The nanobody described here covers a surface of loops, strands and short helical turns on a Rieske domain-containing protein from Thermoplasmatales archaeon E-plasma. Exposed nonpolar side chains lie there beside a cluster of positively charged ones. All structures are computed, and every statement about binding rests on calculation rather than experiment.

Target sequence: MTDEDLTVAHWEGKYFAYESKCPHRKGPIFMGRLKPGACITCPSHKITFSLETGEIIHNPIPDSMKDYHDSDNLRIFTVLENKDEITVNY

Starting nanobody: QVQLVETGGGLVQPGGSLKLSCAASGSSSSFDPEGWYRQAPGKQRELVATMFSAGNTYSEDSVKGRFTISRDNAKNTVYLQMNSLKPEDTAVYYCNADRYSDYFEDYWGQGTQVTVSS

Folding the sequences together gives this model.
Amino acid sequence: MTDEDLTVAHWEGKYFAYESKCPHRKGPIFMGRLKPGACITCPSHKITFSLETGEIIHNPIPDSMKDYHDSDNLRIFTVLENKDEITVNY
Amino acid sequence: QVQLVETGGGLVQPGGSLKLSCAASGSSSSFDPEGWYRQAPGKQRELVATMFSAGNTYSEDSVKGRFTISRDNAKNTVYLQMNSLKPEDTAVYYCNADRYSDYFEDYWGQGTQVTVSS
Repeated sequence: MTDEDLTVAHWEGKYFAYESKCPHRKGPIFMGRLKPGACITCPSHKITFSLETGEIIHNPIPDSMKDYHDSDNLRIFTVLENKDEITVNY
Repeated sequence: QVQLVETGGGLVQPGGSLKLSCAASGSSSSFDPEGWYRQAPGKQRELVATMFSAGNTYSEDSVKGRFTISRDNAKNTVYLQMNSLKPEDTAVYYCNADRYSDYFEDYWGQGTQVTVSS
């Protein structure tokens, strides 16, 4: 397994590239639910990230659980489309 | 109003099997039961297994090879077949359905207790 596992998704007519493990606690965000507005929800703790910016859109973990609540943004990568190919830069 | 109902929990000896069911009722709009979670006393709720629309499944390492998630679309029901049960599988099991159009709203059932004890 490479330490740079990434996922490419085609959603709403665009390609997005992001890290395959959730930045929160390494949940399987590669299996996450893609949502309107280019967002993805990690199935482990239901944190939703923007696929455009990586920023947290929604974190349902109670704020009172500070250490468990906090998460980094999702690491995203630039996708370049050229007719028959896509290229992921990071 | 959407409601999820888990059934199938119970007391079972180590090595035994159970099959959990999660049925969705209410509006037939854009939601599907898609995942099983569990919560043991004093612990946070954790993902056990999840399924995507293409029929791909995922199970956490601790249950991989022992638990299988499946779906009956005609009944809008998701199942968790639990084999080779261990005492550490003891927990309340919840199903979850994610709402297609809403970042903030998903649905949880009330849970079904699974106890694995000799």

Numbering is sequential along each chain and follows no antibody scheme. At the start, the binder's CDR2 loop lies against target Pro28, Phe30, Met31 and Gly32. Acidic residues in CDR1 and CDR3 face target Arg33, Lys35 and Lys46, and CDR3 extends toward Pro36, Ile57 and His58. The framework meets the target's Pro43 loop and Tyr68. Each variant is compared with the reference, the best design up to that point.

The first variant combines glutamate 34 to arginine in CDR1 with arginine 99 to tyrosine and tyrosine 103 to phenylalanine in CDR3. The prediction is essentially unchanged, and the starting design remains the reference. Binder position 34 gives up salt bridges to target Arg33 and Lys46 and places a like charge beside Arg33. Tyr99 finds no lasting partner, and Phe103 keeps only a backbone hydrogen bond to target Lys35. Binder Asp32 and Asp98 now pair with Arg33, which may offset the losses.

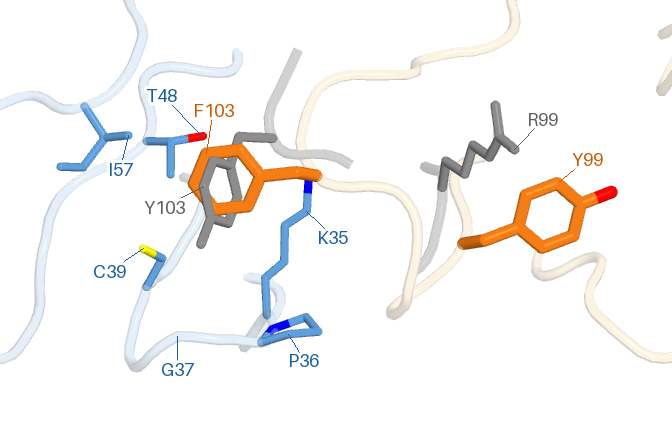
Tyrosine 103 to phenylalanine and arginine 99 to tyrosine near target Lys35, Pro36 and Ile57, with old side chains gray, new ones orange and target residues blue. Only one of the repeated predictions is pictured each time, with dashes for its possible hydrogen bonds; the description keeps to bonds found in a majority of the models.

Swapping phenylalanine 52 to lysine in CDR2 gives a design predicted to bind far more tightly, and it becomes the reference. The ring rested against target Met31 and Gly32. The lysine retains the Met31 contact and hydrogen-bonds to the backbone of Phe30, while binder Thr50 also reaches Met31. A flexible chain with a polar tip may suit this spot, where exposed backbone borders a nonpolar side chain.

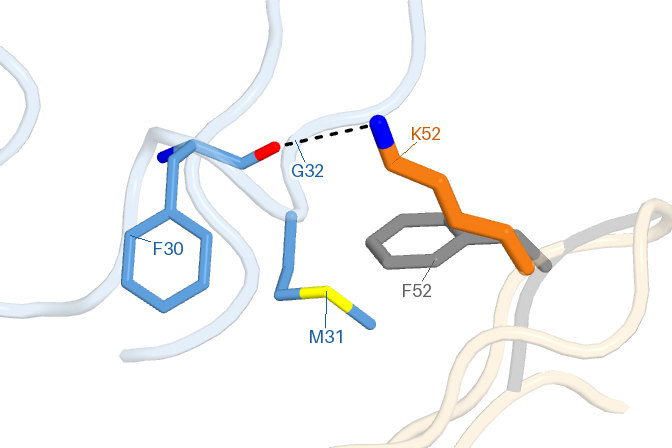
Phenylalanine 52 to lysine beside target Phe30, Met31 and Gly32.

Aspartate 98 to leucine, in CDR3, is strongly disfavored by the calculation. In the reference, the aspartate forms salt bridges with target Arg33 and Lys35; with leucine, the model cannot place the binder reliably. A hydrocarbon side chain probably leaves these basic residues without the countercharge they need.

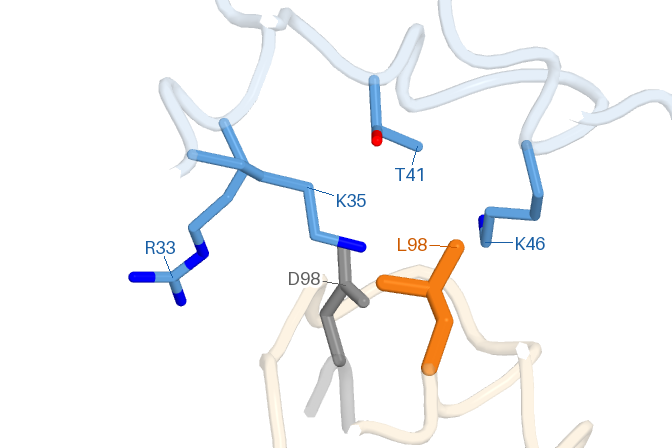
Aspartate 98 to leucine among target Arg33, Lys35, Thr41 and Lys46.

The next variant carries glutamate 34 to tyrosine, tyrosine 58 to tryptophan and tyrosine 103 to lysine, one in each CDR. It comes out ahead in the prediction, and all three swaps enter the reference. Tyr34 has no stable contact to replace the glutamate's salt bridges. Trp58 lies against target Pro28 and Met31, though no longer Phe30. Lys103 trades contacts with target Lys35, Pro36, Cys39 and Ile57 for a backbone hydrogen bond to Lys35.

Elsewhere, binder Pro33, Phe104 and Asp106 gain contacts with target Arg33, Thr48 and Lys46, respectively. No single swap can be credited. Binder Lys52 also loses its hydrogen bond to target Phe30, so that bond seems dispensable.

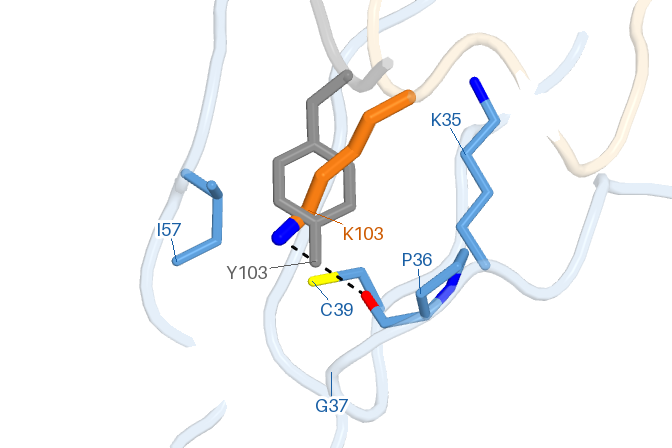
Tyrosine 103 to lysine near target Lys35, Pro36, Cys39 and Ile57.

With tryptophan 58 to arginine in CDR2, the nanobody is much less likely to bind, by the model. It leaves its earlier pose, and Arg58 ends up at target Glu55 and Ile57, forming a salt bridge with the glutamate. The aromatic ring on target Pro28 and Met31 apparently helps hold the original orientation, and the new ion pair is a poor substitute.

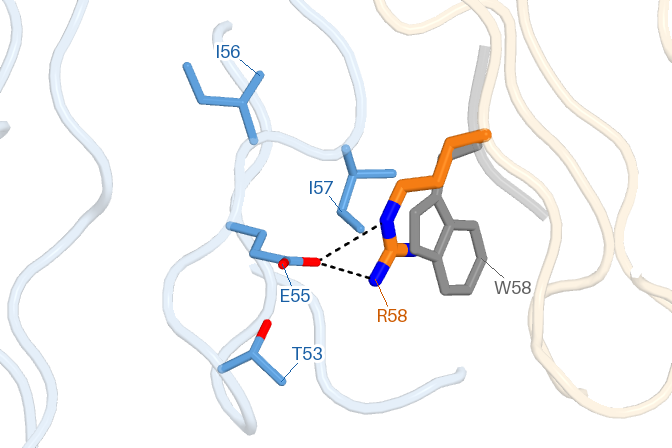
Tryptophan 58 to arginine near target Glu55 and Ile57, with the old binder laid onto the new pose.

Aspartate 32 to serine, in CDR1, leaves predicted binding about where it was and is not kept. The salt bridge to target Arg33 disappears, but the backbone hydrogen bond to that residue survives. The charge at this binder position therefore seems to add little.

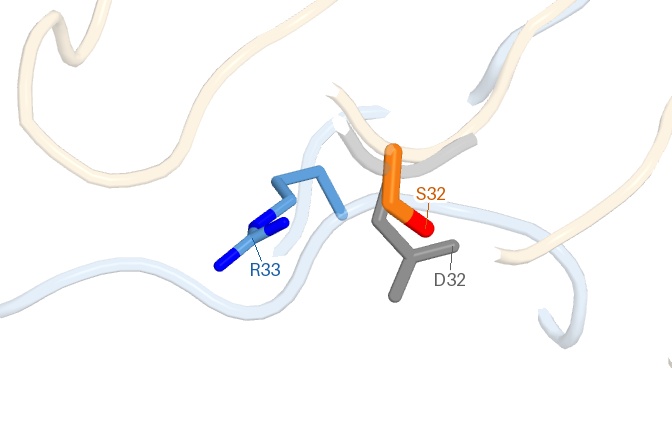
Aspartate 32 to serine beside target Arg33.

The calculation is likewise indifferent to phenylalanine 104 to threonine in CDR3, and the reference stands. The ring touched target Thr48, Ile57 and His58. Threonine reaches only His58 but adds a backbone hydrogen bond there. Binder Asp32 and Asp106 lose salt bridges as well, without evident cost. A large ring does not appear necessary here.

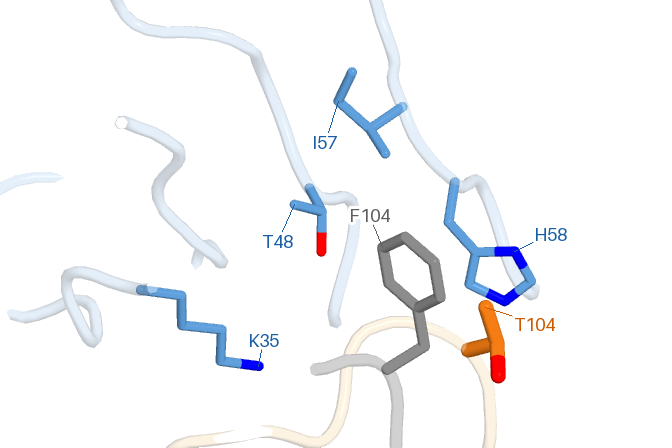
Phenylalanine 104 to threonine near target Thr48, Ile57 and His58.

Methionine 51 to proline, in CDR2, falls far behind in the prediction. Both residues merely graze target Met31, so direct contact does not explain the drop. Proline restricts the backbone and removes an amide hydrogen, and it may distort the stretch that presents binder Lys52. Consistent with a shift in the loop, binder Asn56 loses its contact with Met31.

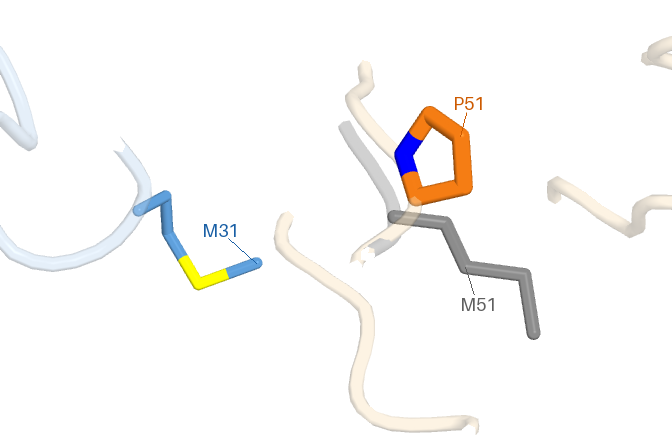
Methionine 51 to proline near target Met31.

For proline 33 to leucine in CDR1, the model shows no clear preference, and proline stays. The proline sat against target Arg33, whereas leucine only brushes Met31, Arg33 and Pro43. The larger nonpolar side chain seems to find no pocket to fill.

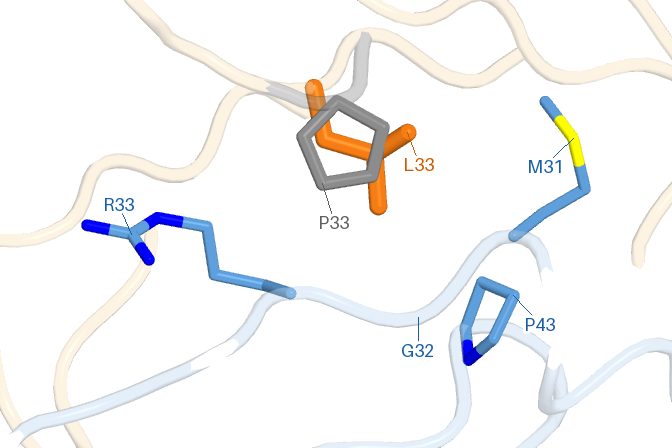
Proline 33 to leucine near target Met31, Arg33 and Pro43.

Phenylalanine 104 to tryptophan makes no appreciable difference to predicted binding and is set aside. The larger CDR3 ring meets the same target residues, Thr48, Ile57 and His58, and binder Lys52 picks up a hydrogen bond to the backbone of target Gly32. Together with the threonine variant, this suggests that position 104 tolerates a wide range of sizes.

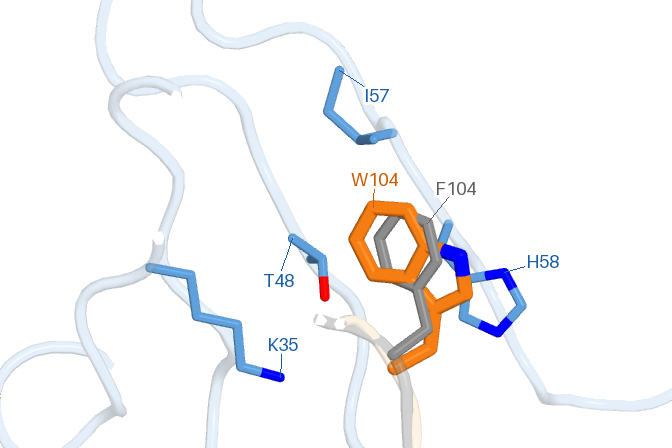
Phenylalanine 104 to tryptophan near target Thr48, Ile57 and His58.

The variant with aspartate 98 to asparagine is predicted to bind more weakly. Asparagine has nearly the same shape and still rests against target Arg33, but the salt bridge to Lys35 is gone. A new hydrogen bond from binder Tyr37 to target Lys46 does not make up for it. This close comparison points to the negative charge itself as important.

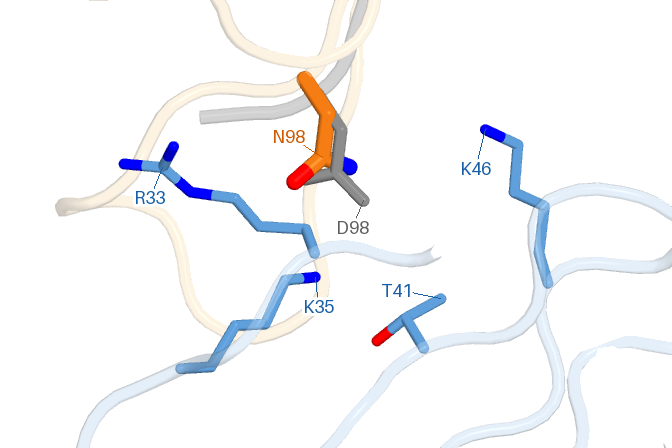
Aspartate 98 to asparagine among target Arg33, Lys35, Thr41 and Lys46.

Lysine 52 to tyrosine in CDR2, together with aspartate 98 to threonine and tyrosine 100 to phenylalanine in CDR3, is heavily disfavored by the calculation. No dependable pose emerges. The original residues engaged target Met31 from position 52, Arg33 and Lys35 from position 98, and Trp11, Arg33 and Pro36 from position 100. Earlier variants cast suspicion on both the lost charge at 98 and the return of a ring at 52, but their effects cannot be separated here.

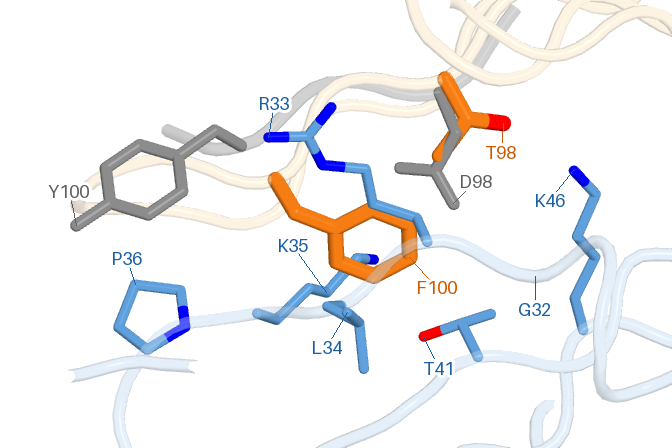
Tyrosine 100 to phenylalanine and aspartate 98 to threonine near target Arg33, Lys35, Pro36 and Lys46, with the variant laid onto the earlier design's pose.

Another variant joins aspartate 32 to tryptophan in CDR1 with aspartate 102 to lysine and lysine 103 to glutamine in CDR3. It draws level in the prediction, leaving the reference in place. Trp32 only skims target Arg33, and neither Lys102 nor Gln103 holds a contact, whereas their predecessors lay by target Lys35. Binder Asp98 gains salt bridges to target Arg33 and Lys46, which may compensate.

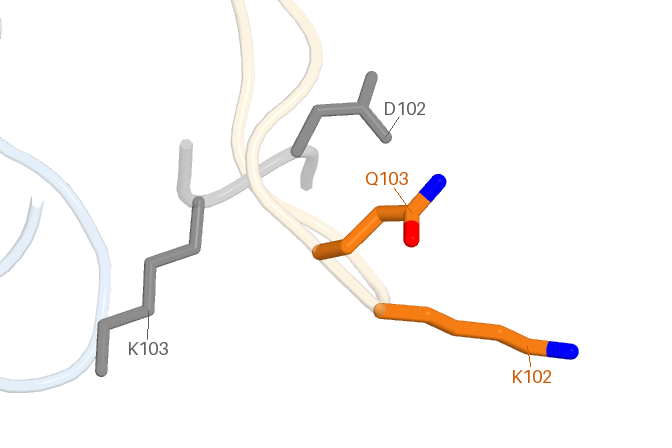
Lysine 103 to glutamine and aspartate 102 to lysine, with the old binder laid onto the new pose and no target residue close enough to draw.

Threonine 50 to alanine, in CDR2, makes the design more likely to bind, by the model, and is carried into the reference. Alanine has only a glancing contact with target Met31, which the threonine lay against. Binder Ser30 and Asp98 gain backbone hydrogen bonds to target Arg33, while the Asp32 salt bridge and the contacts of binder Tyr100 with Trp11 and Lys103 with Lys35 lapse. The smaller side chain may let the loops settle better, although the contacts do not establish this.

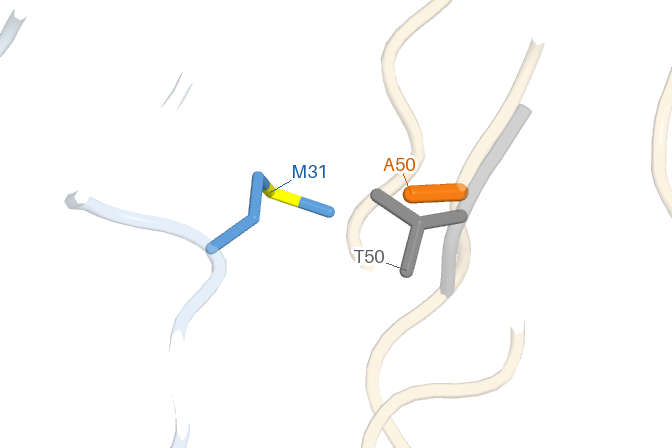
Threonine 50 to alanine beside target Met31.

Threonine 57 to tryptophan in CDR2, with tyrosine 100 to tryptophan and aspartate 106 to valine in CDR3, is neither favored nor disfavored by the calculation and is not retained. Position 57 remains marginal to target Met31. Trp100 stays on target Pro36 while exchanging Arg33 for Lys35, and Val106 touches target Lys46 as the aspartate did. The added bulk seems to create little useful interface.

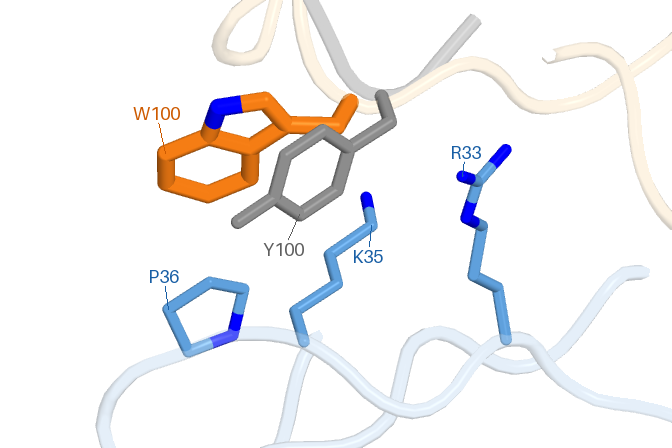
Tyrosine 100 to tryptophan near target Arg33, Lys35 and Pro36.

Phenylalanine 31 to tryptophan, in CDR1, comes out behind in the prediction. Either ring makes only slight contact with target Arg33, so the contacts leave the result unexplained. The larger ring may fit less well within the nanobody's own loop.

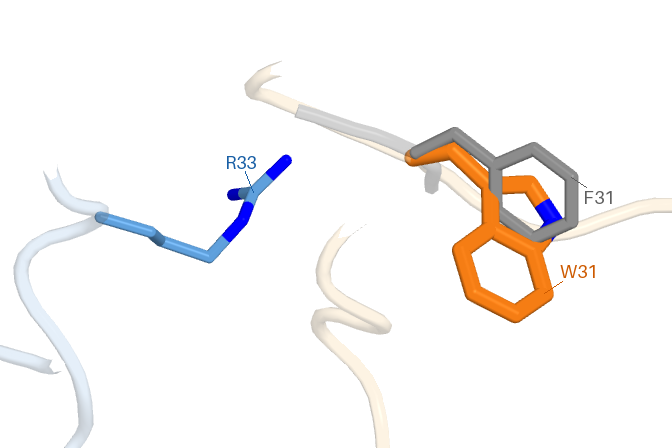
Phenylalanine 31 to tryptophan near target Arg33.

The best design overall is the reference that carries Tyr34, Ala50, Lys52, Trp58 and Lys103. It is predicted to bind far more tightly than the start, with a confidently modelled interface.

Final nanobody: QVQLVETGGGLVQPGGSLKLSCAASGSSSSFDPYGWYRQAPGKQRELVAAMKSAGNTWSEDSVKGRFTISRDNAKNTVYLQMNSLKPEDTAVYYCNADRYSDKFEDYWGQGTQVTVSS

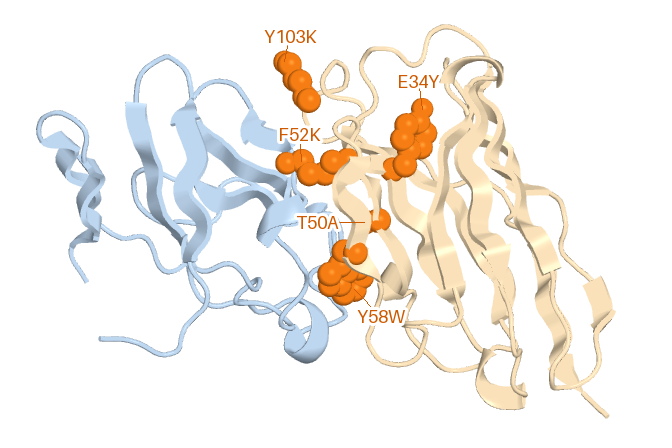
The whole final complex, with the target pale blue, the binder pale orange and side chains that differ from the start as orange spheres.

For this target, the predictions favor a binder that covers the nonpolar patch at Pro28, Phe30 and Met31 and supplies a well-placed negative charge to the basic cluster. On the patch, they favor an aromatic ring at binder position 58, lysine over phenylalanine at 52, and a small alanine at 50. At the cluster, they favor aspartate at binder position 98, paired with target Lys35 and lying against Arg33. Binder Tyr100 rests on target Pro36, Asn96 hydrogen-bonds to Lys46, and framework Tyr37 and Leu47 hold the Pro43 loop, though none of these is varied alone.

Binder positions 32, 33 and 104 accept quite different side chains with little computed effect, and the acids at 32, 34 and 106 appear replaceable. The predictions argue against removing the charge at 98, placing arginine at 58, introducing proline at 51 or enlarging the ring at 31.